Editing a nanobody against bacterial translation initiation factor IF-1

An arginine on a strand of bacterial translation initiation factor IF-1 offers a binder both a positive charge and a long side chain to lie against. Nearby are a histidine, a helix bearing an aspartate and a lysine, and a loop carrying a tyrosine. The binder edited here against this site is a nanobody. All structures and binding outcomes are computed, not measured, and may be mistaken.

Target sequence: MTEHELRTAKVVKNLPNQLFELELGGGKRVKAHLADEMKLKFTRLLPGEEVKVEISPYDPGRGRIISRL

Starting nanobody: QVQLVESVGGLVQPGDSLRLSCAASGPTSSIIATAWFRQVPGKEREFVSHITRGGSTYYADSVEGRFTISRDSAKRTVYLQMNTLAPEDTAAYYCAAVSGLLFYRIDEDEVDSWGQGTLVTVSS

This is the structural model for those sequences.
Amino acid sequence: MTEHELRTAKVVKNLPNQLFELELGGGKRVKAHLADEMKLKFTRLLPGEEVKVEISPYDPGRGRIISRL
Amino acid sequence: QVQLVESVGGLVQPGDSLRLSCAASGPTSSIIATAWFRQVPGKEREFVSHITRGGSTYYADSVEGRFTISRDSAKRTVYLQMNTLAPEDTAAYYCAAVSGLLFYRIDEDEVDSWGQGTLVTVSS
């Protein structure tokens, strides 16, 4: 049984409330916030950057950005 | 407002087992997962395990194989069975409820309700 879903995604743009719009493979869009570790580093992401994102198992339209690639 | 009450922890020896419980009250139908966290003094609170409303479980690597999370829905209670305890498991253990957004490893700011915590000490 798969325990988690980690995807590579590209940052499309910043959204209000510290969210980012990301594009997954296949053109799907998700909204994501930074994981705590990235927030502690004051991470800034620019459009076009690639990130590793964990997709919520209960809300496939939402993710959590784990790292910059 | 969901309220979470952990059982009394304890002082045990290395190799011992201990079971913690977390009883939930209030609007518990909003809970989509219940989790355990722990905190060693001076360190950040770390994720231990969670169980979803549907019964799926997830564990931090440091406890997988030794700890088991389970639920008794009739009693609105979640348990953490801790086996093969070691001194590094000494910590305050907190029950946590998630109602909105759930990931496999849960960050603190994703938790909607916390218990008061209970101390587990594993001596040498």
């Amino acid at each position: 049984m798969t325990e988690h879903e980690l995807r590579t995604a590209k940052v499309v743009k910043n959204l209000p409330n510290q969210l980012f719009e990301l594009e997954l493979g296949g053109g799907k869009r998700v909204k994501a916030h930074l994981a705590d570790e990235m927030k502690l580093k004051f991470t800034r992401l620019l459009p076009g950057e690639e990130v590793k994102v964990e997709i919520s198992p209960y809300d496939p339209g939402r993710g959590r950005i784990i790292s910059r690639l | 407002q969901v309220q979470l009450v952990e059982s009394v922890g304890g002082l045990v020896q290395p190799g011992d087992s201990l079971r913690l419980s977390c009883a939930a009250s209030g609007p518990t139908s909003s809970i989509i997962a219940t989790a355990w966290f722990r905190q060693v003094p001076g360190k950040e609170r770390e994720f231990v395990s969670h169980i979803t409303r549907g019964g799926s479980t997830y564990y931090a690597d440091s406890v997988e194989g030794r700890f088991t999370i389970s639920r008794d829905s009739a009693k609105r209670t979640v348990y953490l069975q801790m086996n093969t305890l070691a001194p590094e498991d000494t910590a305050a253990y907190y029950c946590a409820a998630v109602s909105g957004l759930l990931f496999y490893r849960i960050d603190e700011d994703e938790v909607d309700s916390w218990g008061q915590g209970t101390l587990v000490t594993v001596s040498s």

Numbering runs sequentially along each chain and follows no antibody scheme. The starting nanobody meets the target mainly through its CDR3 loop, and the arginine is target R64. Each trial is compared with the baseline, the best design up to that point.

Trial 1. I would call L102Y a predicted loss for binding. In CDR3, L102 hydrogen-bonds through its backbone to target S56 and rests against target Y58. The variant has no reliable pose, so its contacts are unknown, but a rigid phenol ring may be too large for this spot.

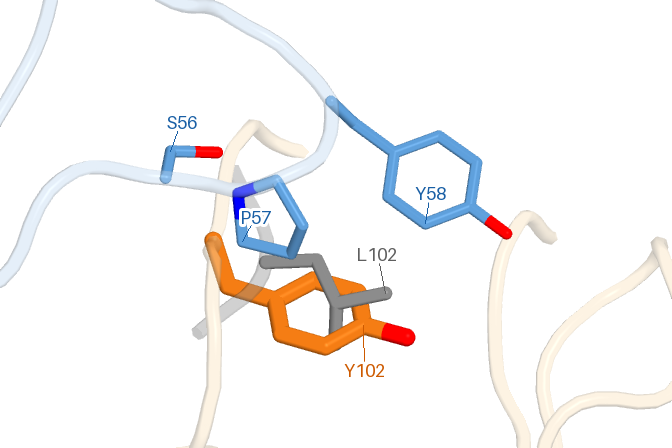
L102Y, overlaid on the earlier pose near target S56, P57 and Y58, with the old side chain gray, the new one orange and target residues blue. In every panel, a dashed line is a polar contact in that particular model; a bond that most other predictions lack is treated as absent in the text.

Trial 2. Carrying Y104Q, the binder is predicted to bind worse than the baseline. Y104, in CDR3, lies against target E3, H4 and P57 and hydrogen-bonds to the E3 backbone. Glutamine can form hydrogen bonds but lacks the ring's broad face, and no dependable pose emerges.

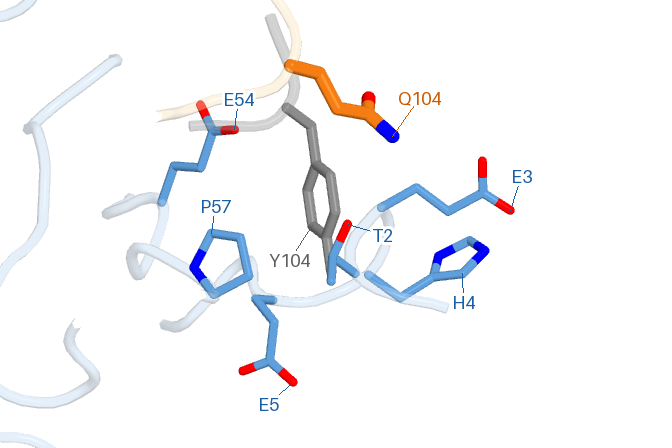
Y104Q near target E3, H4 and P57.

Trial 3. With Y104M, the modelled complex seems more loosely bound. Methionine is hydrophobic but cannot donate the tyrosine's hydrogen bond to target E3, and its placement is uncertain. Neither long, flexible side chain appears to replace the ring in this design.

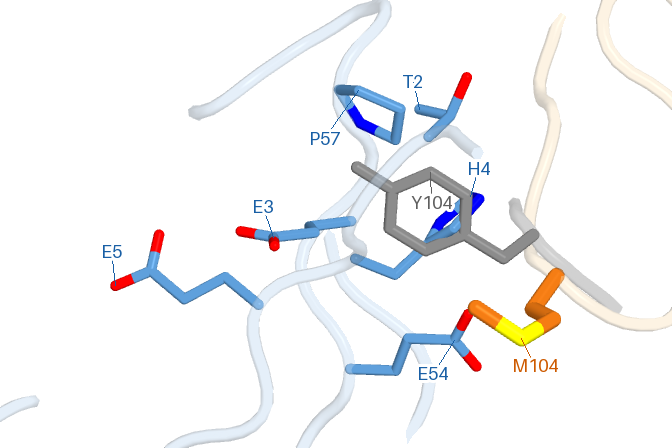
Y104M near target E3, H4 and P57.

Trial 4. The binder bearing E110A underperforms the baseline in the prediction. E110, in CDR3, forms a salt bridge with target R64 and a hydrogen bond with target H33. A methyl group can make neither, which plausibly explains why the variant finds no convincing pose.

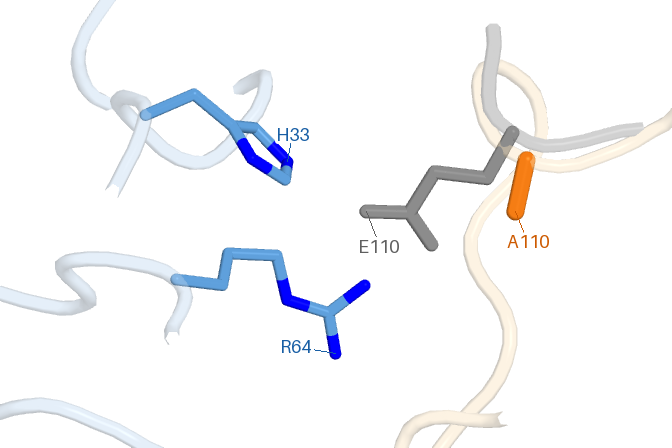
E110A, overlaid on the earlier pose near target H33 and R64.

Trial 5. F103L is expected to weaken binding. The ring of CDR3 residue F103 sits among target H33, E54, I55, S56, G63 and R64. Leucine is smaller and not flat, so it probably covers this patch less well, although the variant cannot be placed reliably.

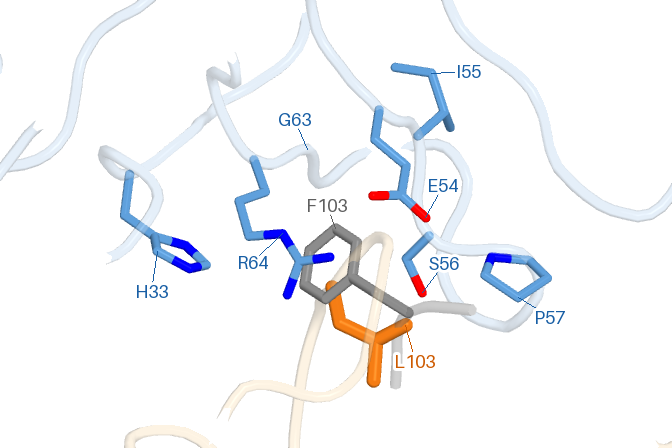
F103L, overlaid on the earlier pose near target H33, E54, S56 and R64.

Trial 6. I would count T52V as a predicted setback for binding. T52, in CDR2, rests against target Y58. Valine keeps the shape while exchanging a hydroxyl for a methyl, yet the pose becomes uncertain. The original contact does not explain this result.

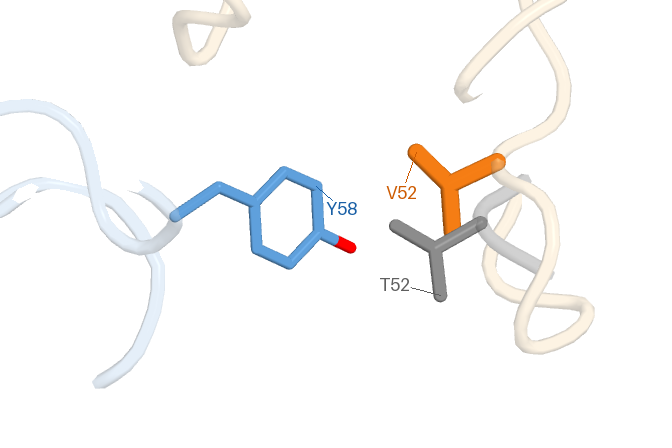
T52V beside target Y58.

Trial 7. Carrying L102F, the binder is computed to bind less well than the baseline. No trustworthy pose shows whether leucine's contacts with target S56 and Y58 survive. Since phenylalanine and tyrosine both fall short, the ring is a likelier difficulty than the hydroxyl.

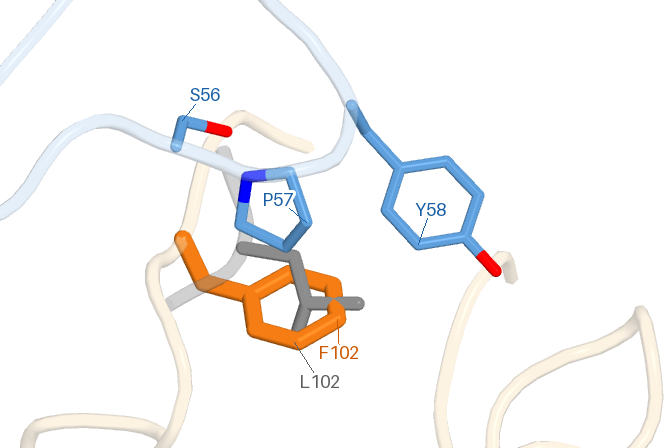
L102F, overlaid on the earlier pose near target S56, P57 and Y58.

Trial 8. With D107E, the modelled complex seems more tightly bound. D107, in CDR3, hydrogen-bonds to the backbone of target D36, sits near that residue's like charge, and forms a salt bridge with target R64. Glutamate keeps both relationships with D36 and lies along target A35 and R64, though without the salt bridge in this model. Its extra methylene may improve the fit. D107E enters the baseline.

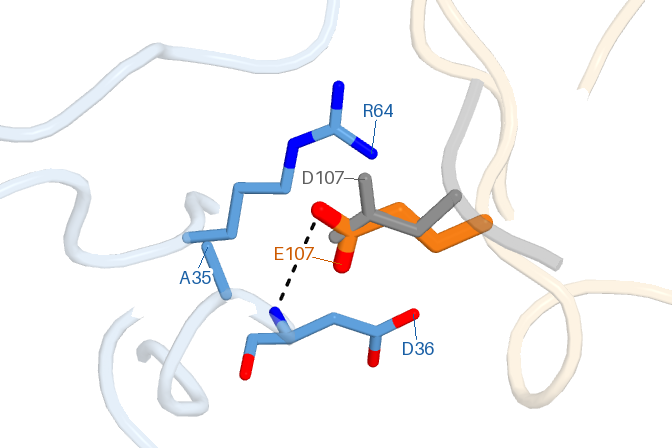
D107E near target A35, D36 and R64.

Trial 9. The binder bearing Y58D falls far below the baseline in predicted binding. The nanobody's own Y58, in CDR2, only grazes target T2, and the variant has no credible pose. So faint a contact cannot explain the loss; the ring may instead support the nanobody's structure.

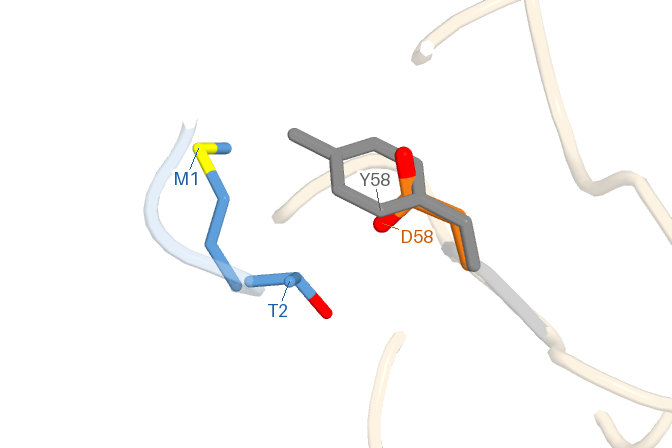
Binder edit Y58D, overlaid on the earlier pose near target M1 and T2.

Trial 10. D109S is expected to improve binding. D109, in CDR3, forms a salt bridge with target K39 but lies close to the negative charge of target D36. Serine gives up the bridge and hydrogen-bonds to D36 through both side chain and backbone. Turning a repulsion into hydrogen bonds apparently outweighs the lost ion pair, and D109S is carried forward.

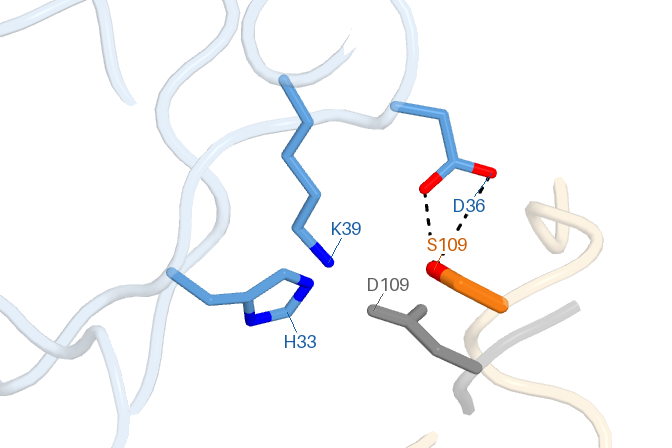
D109S near target H33, D36 and K39.

Trial 11. I would call F103Y a large predicted loss for binding. Only a hydroxyl is added to the ring lying between target S56 and R64, yet no reliable pose remains. Read with F103L, this suggests a close-fitting site that suits an unsubstituted aromatic ring.

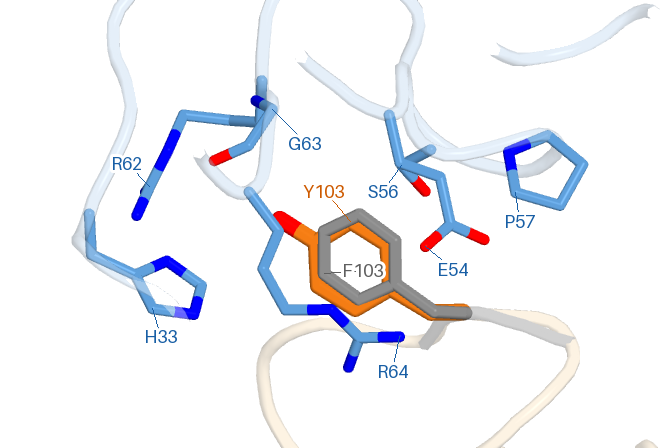
F103Y among target H33, E54, S56, G63 and R64.

Trial 12. Carrying G100N/E108A, both in CDR3, the binder is predicted to bind far better than the baseline. G100 has no stable target contact, and asparagine only brushes target R62. E108 grazes target D36, whereas alanine hydrogen-bonds to it through the backbone. Elsewhere, binder L101 moves from target R62 to target Y58, which binder T52 and L102 leave; L102 settles against target S56, and framework residue E44 meets target L40. Removing an acid near D36 may help, as may restricting the loop by replacing glycine, but the effects cannot be separated. Both edits are kept.

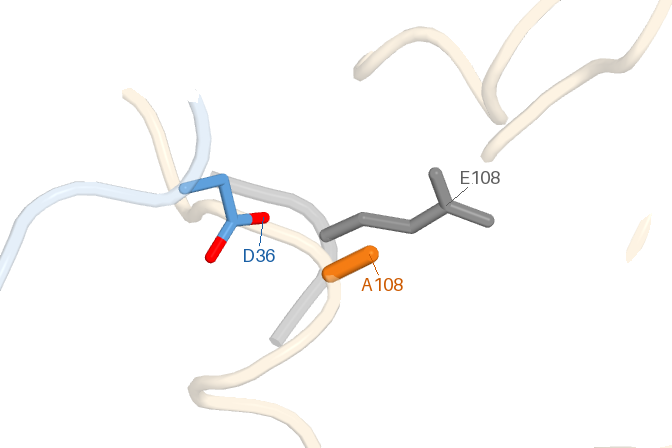
E108A beside target D36.

Trial 13. With L101I/E110Y, the modelled complex seems much more loosely bound. CDR3 position 101 shifts from target Y58 to R62. Tyrosine at 110 still touches target H33 but loses glutamate's hydrogen bond to it and the salt bridge with R64. Binder T52 and L102 return to target Y58, while E44 leaves target L40. The lost charge pairing echoes E110A, although either edit could be responsible.

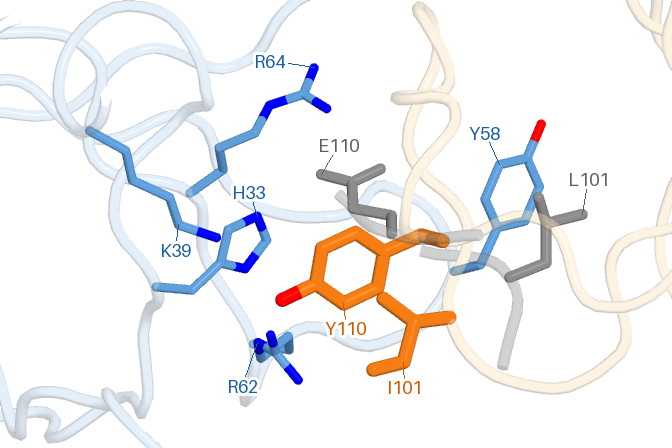
L101I/E110Y near target H33, Y58, R62 and R64.

Trial 14. The binder bearing Y104N outperforms the baseline in the prediction. By this stage Y104 lies against target T2, P57 and Y58, without its earlier hydrogen bond. Asparagine touches only Y58 but hydrogen-bonds to it, so a short, well-placed amide seems to be worth more than the ring. Glutamine and methionine were tried in a different setting, which prevents a direct comparison. Y104N joins the baseline.

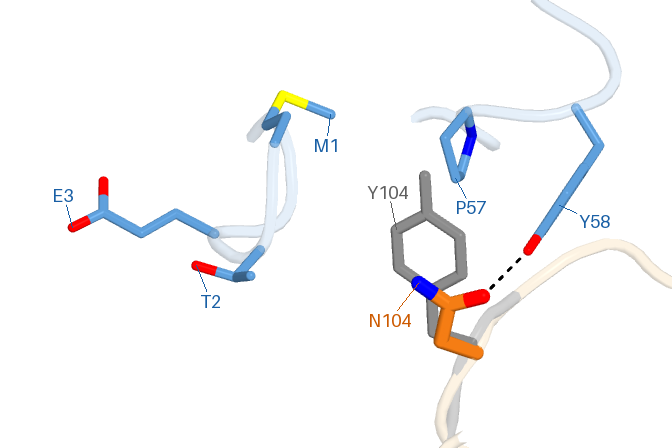
Y104N near target T2, P57 and Y58.

Trial 15. L101F is expected to weaken binding greatly. Phenylalanine rests on target Y58 as leucine does, but other contacts disappear: binder L102 no longer lies against target S56, F103 leaves target P57, and A108 loses its backbone bond to target D36. The larger ring probably displaces the loop.

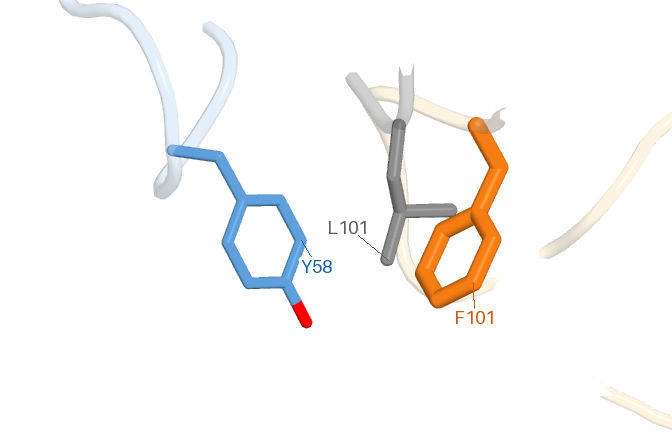
L101F beside target Y58.

Trial 16. I would judge L102I a major predicted loss for binding. Isoleucine retains the backbone hydrogen bond to target S56 and the contact with R62, but no longer fits against S56. Binder F103 leaves target P57, and S109 and E110 lose hydrogen bonds to target K39 and H33, respectively. Branching next to the backbone may distort the loop; with the aromatic variants, this points to a need for leucine's particular shape.

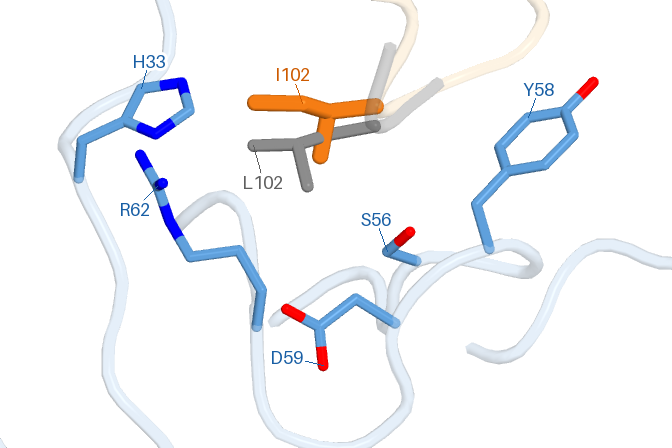
L102I near target S56, Y58 and R62.

Trial 17. Carrying N104V, the binder is computed to bind far worse than the baseline. Valine still touches target Y58, but its side chain cannot hydrogen-bond. The comparison suggests that asparagine's advantage comes from its polar group and not from small size alone.

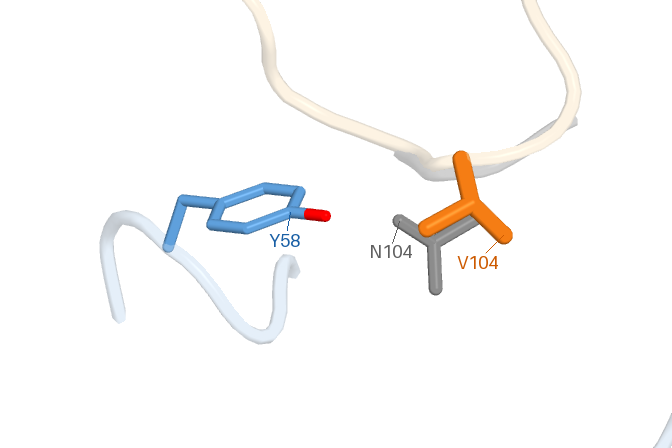
N104V beside target Y58.

Trial 18. With S109N, the modelled complex seems about as tightly bound as before. Serine here hydrogen-bonds to target D36 and K39. Asparagine keeps the D36 bonds, merely touches K39, and adds a bond to the backbone of target L34, while binder E110 gains packing against target R64. These changes appear to balance, and serine stays.

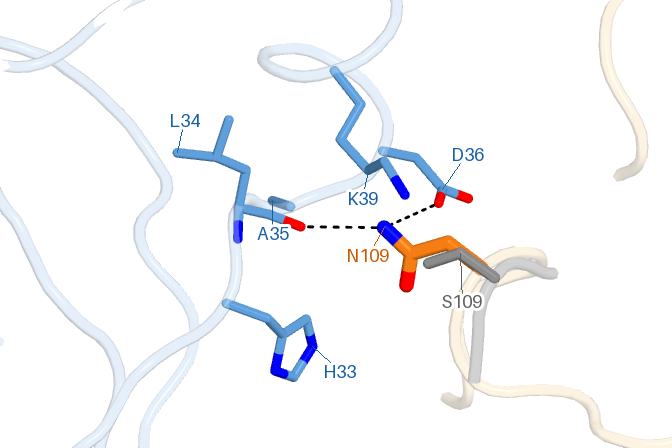
S109N near target L34, D36 and K39.

Trial 19. The binder bearing E110S underperforms the baseline in predicted binding. Serine makes no lasting target contact, forfeiting the bonds to target H33 and R64. Binder E107 picks up a hydrogen bond to H33 but nears the like charge of target E37, and binder L102 and F103 lose some packing. As with alanine, the missing reach and negative charge are the likely cause.

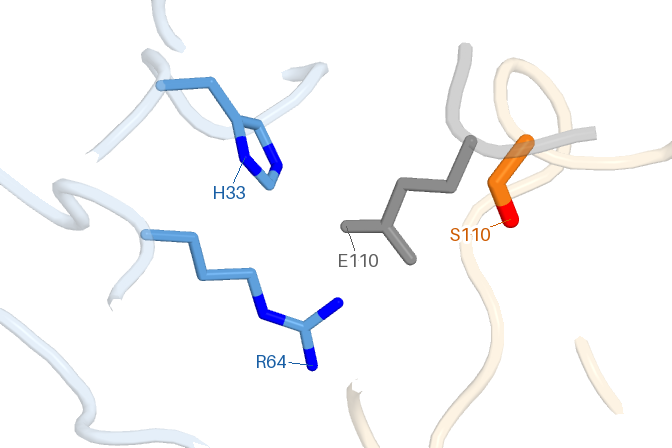
E110S near target H33 and R64.

The best design overall is the baseline from trial 14, carrying G100N/Y104N/D107E/E108A/D109S. It is predicted to bind far better than the starting nanobody, and its interface is modelled with confidence.

Final nanobody: QVQLVESVGGLVQPGDSLRLSCAASGPTSSIIATAWFRQVPGKEREFVSHITRGGSTYYADSVEGRFTISRDSAKRTVYLQMNTLAPEDTAAYYCAAVSNLLFNRIEASEVDSWGQGTLVTVSS

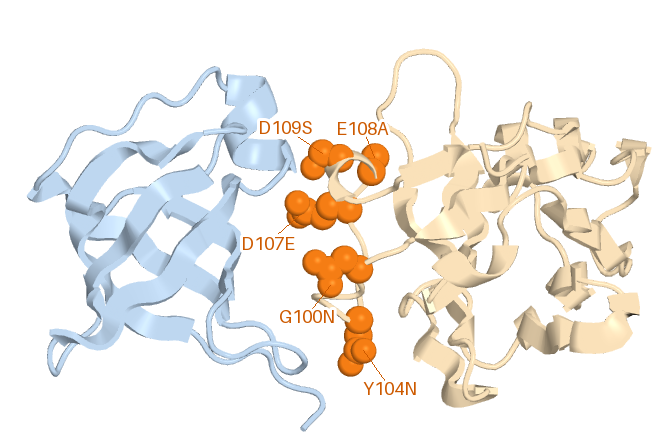
The final complex, with the target pale blue, the binder pale orange and the side chains that differ from the start as orange spheres.

The predictions favor a CDR3 with a closely fitted hydrophobic stretch followed by a polar one. Binder position 103 calls for phenylalanine, lying across target E54 to P57, G63 and R64. Leucine is preferred at 101, against target Y58, and at 102, against target S56 and R62. In the final setting, position 104 suits a short amide that hydrogen-bonds to target Y58. Target R64 takes a backbone hydrogen bond from binder R105 and salt bridges from glutamates at 107 and 110, the latter also bonding to target H33. Around target D36, the models favor a neutral hydrogen-bonding residue, serine or asparagine, at 109, and alanine at 108, tested only together with asparagine at 100.

The predictions argue against aromatic rings at binder positions 101 and 102, isoleucine at 102, leucine or tyrosine at 103, valine at 104, aspartate at 109 and loss of the acid at 110. They also favor leaving the binder's T52 and Y58 in place, although the contacts do not show why.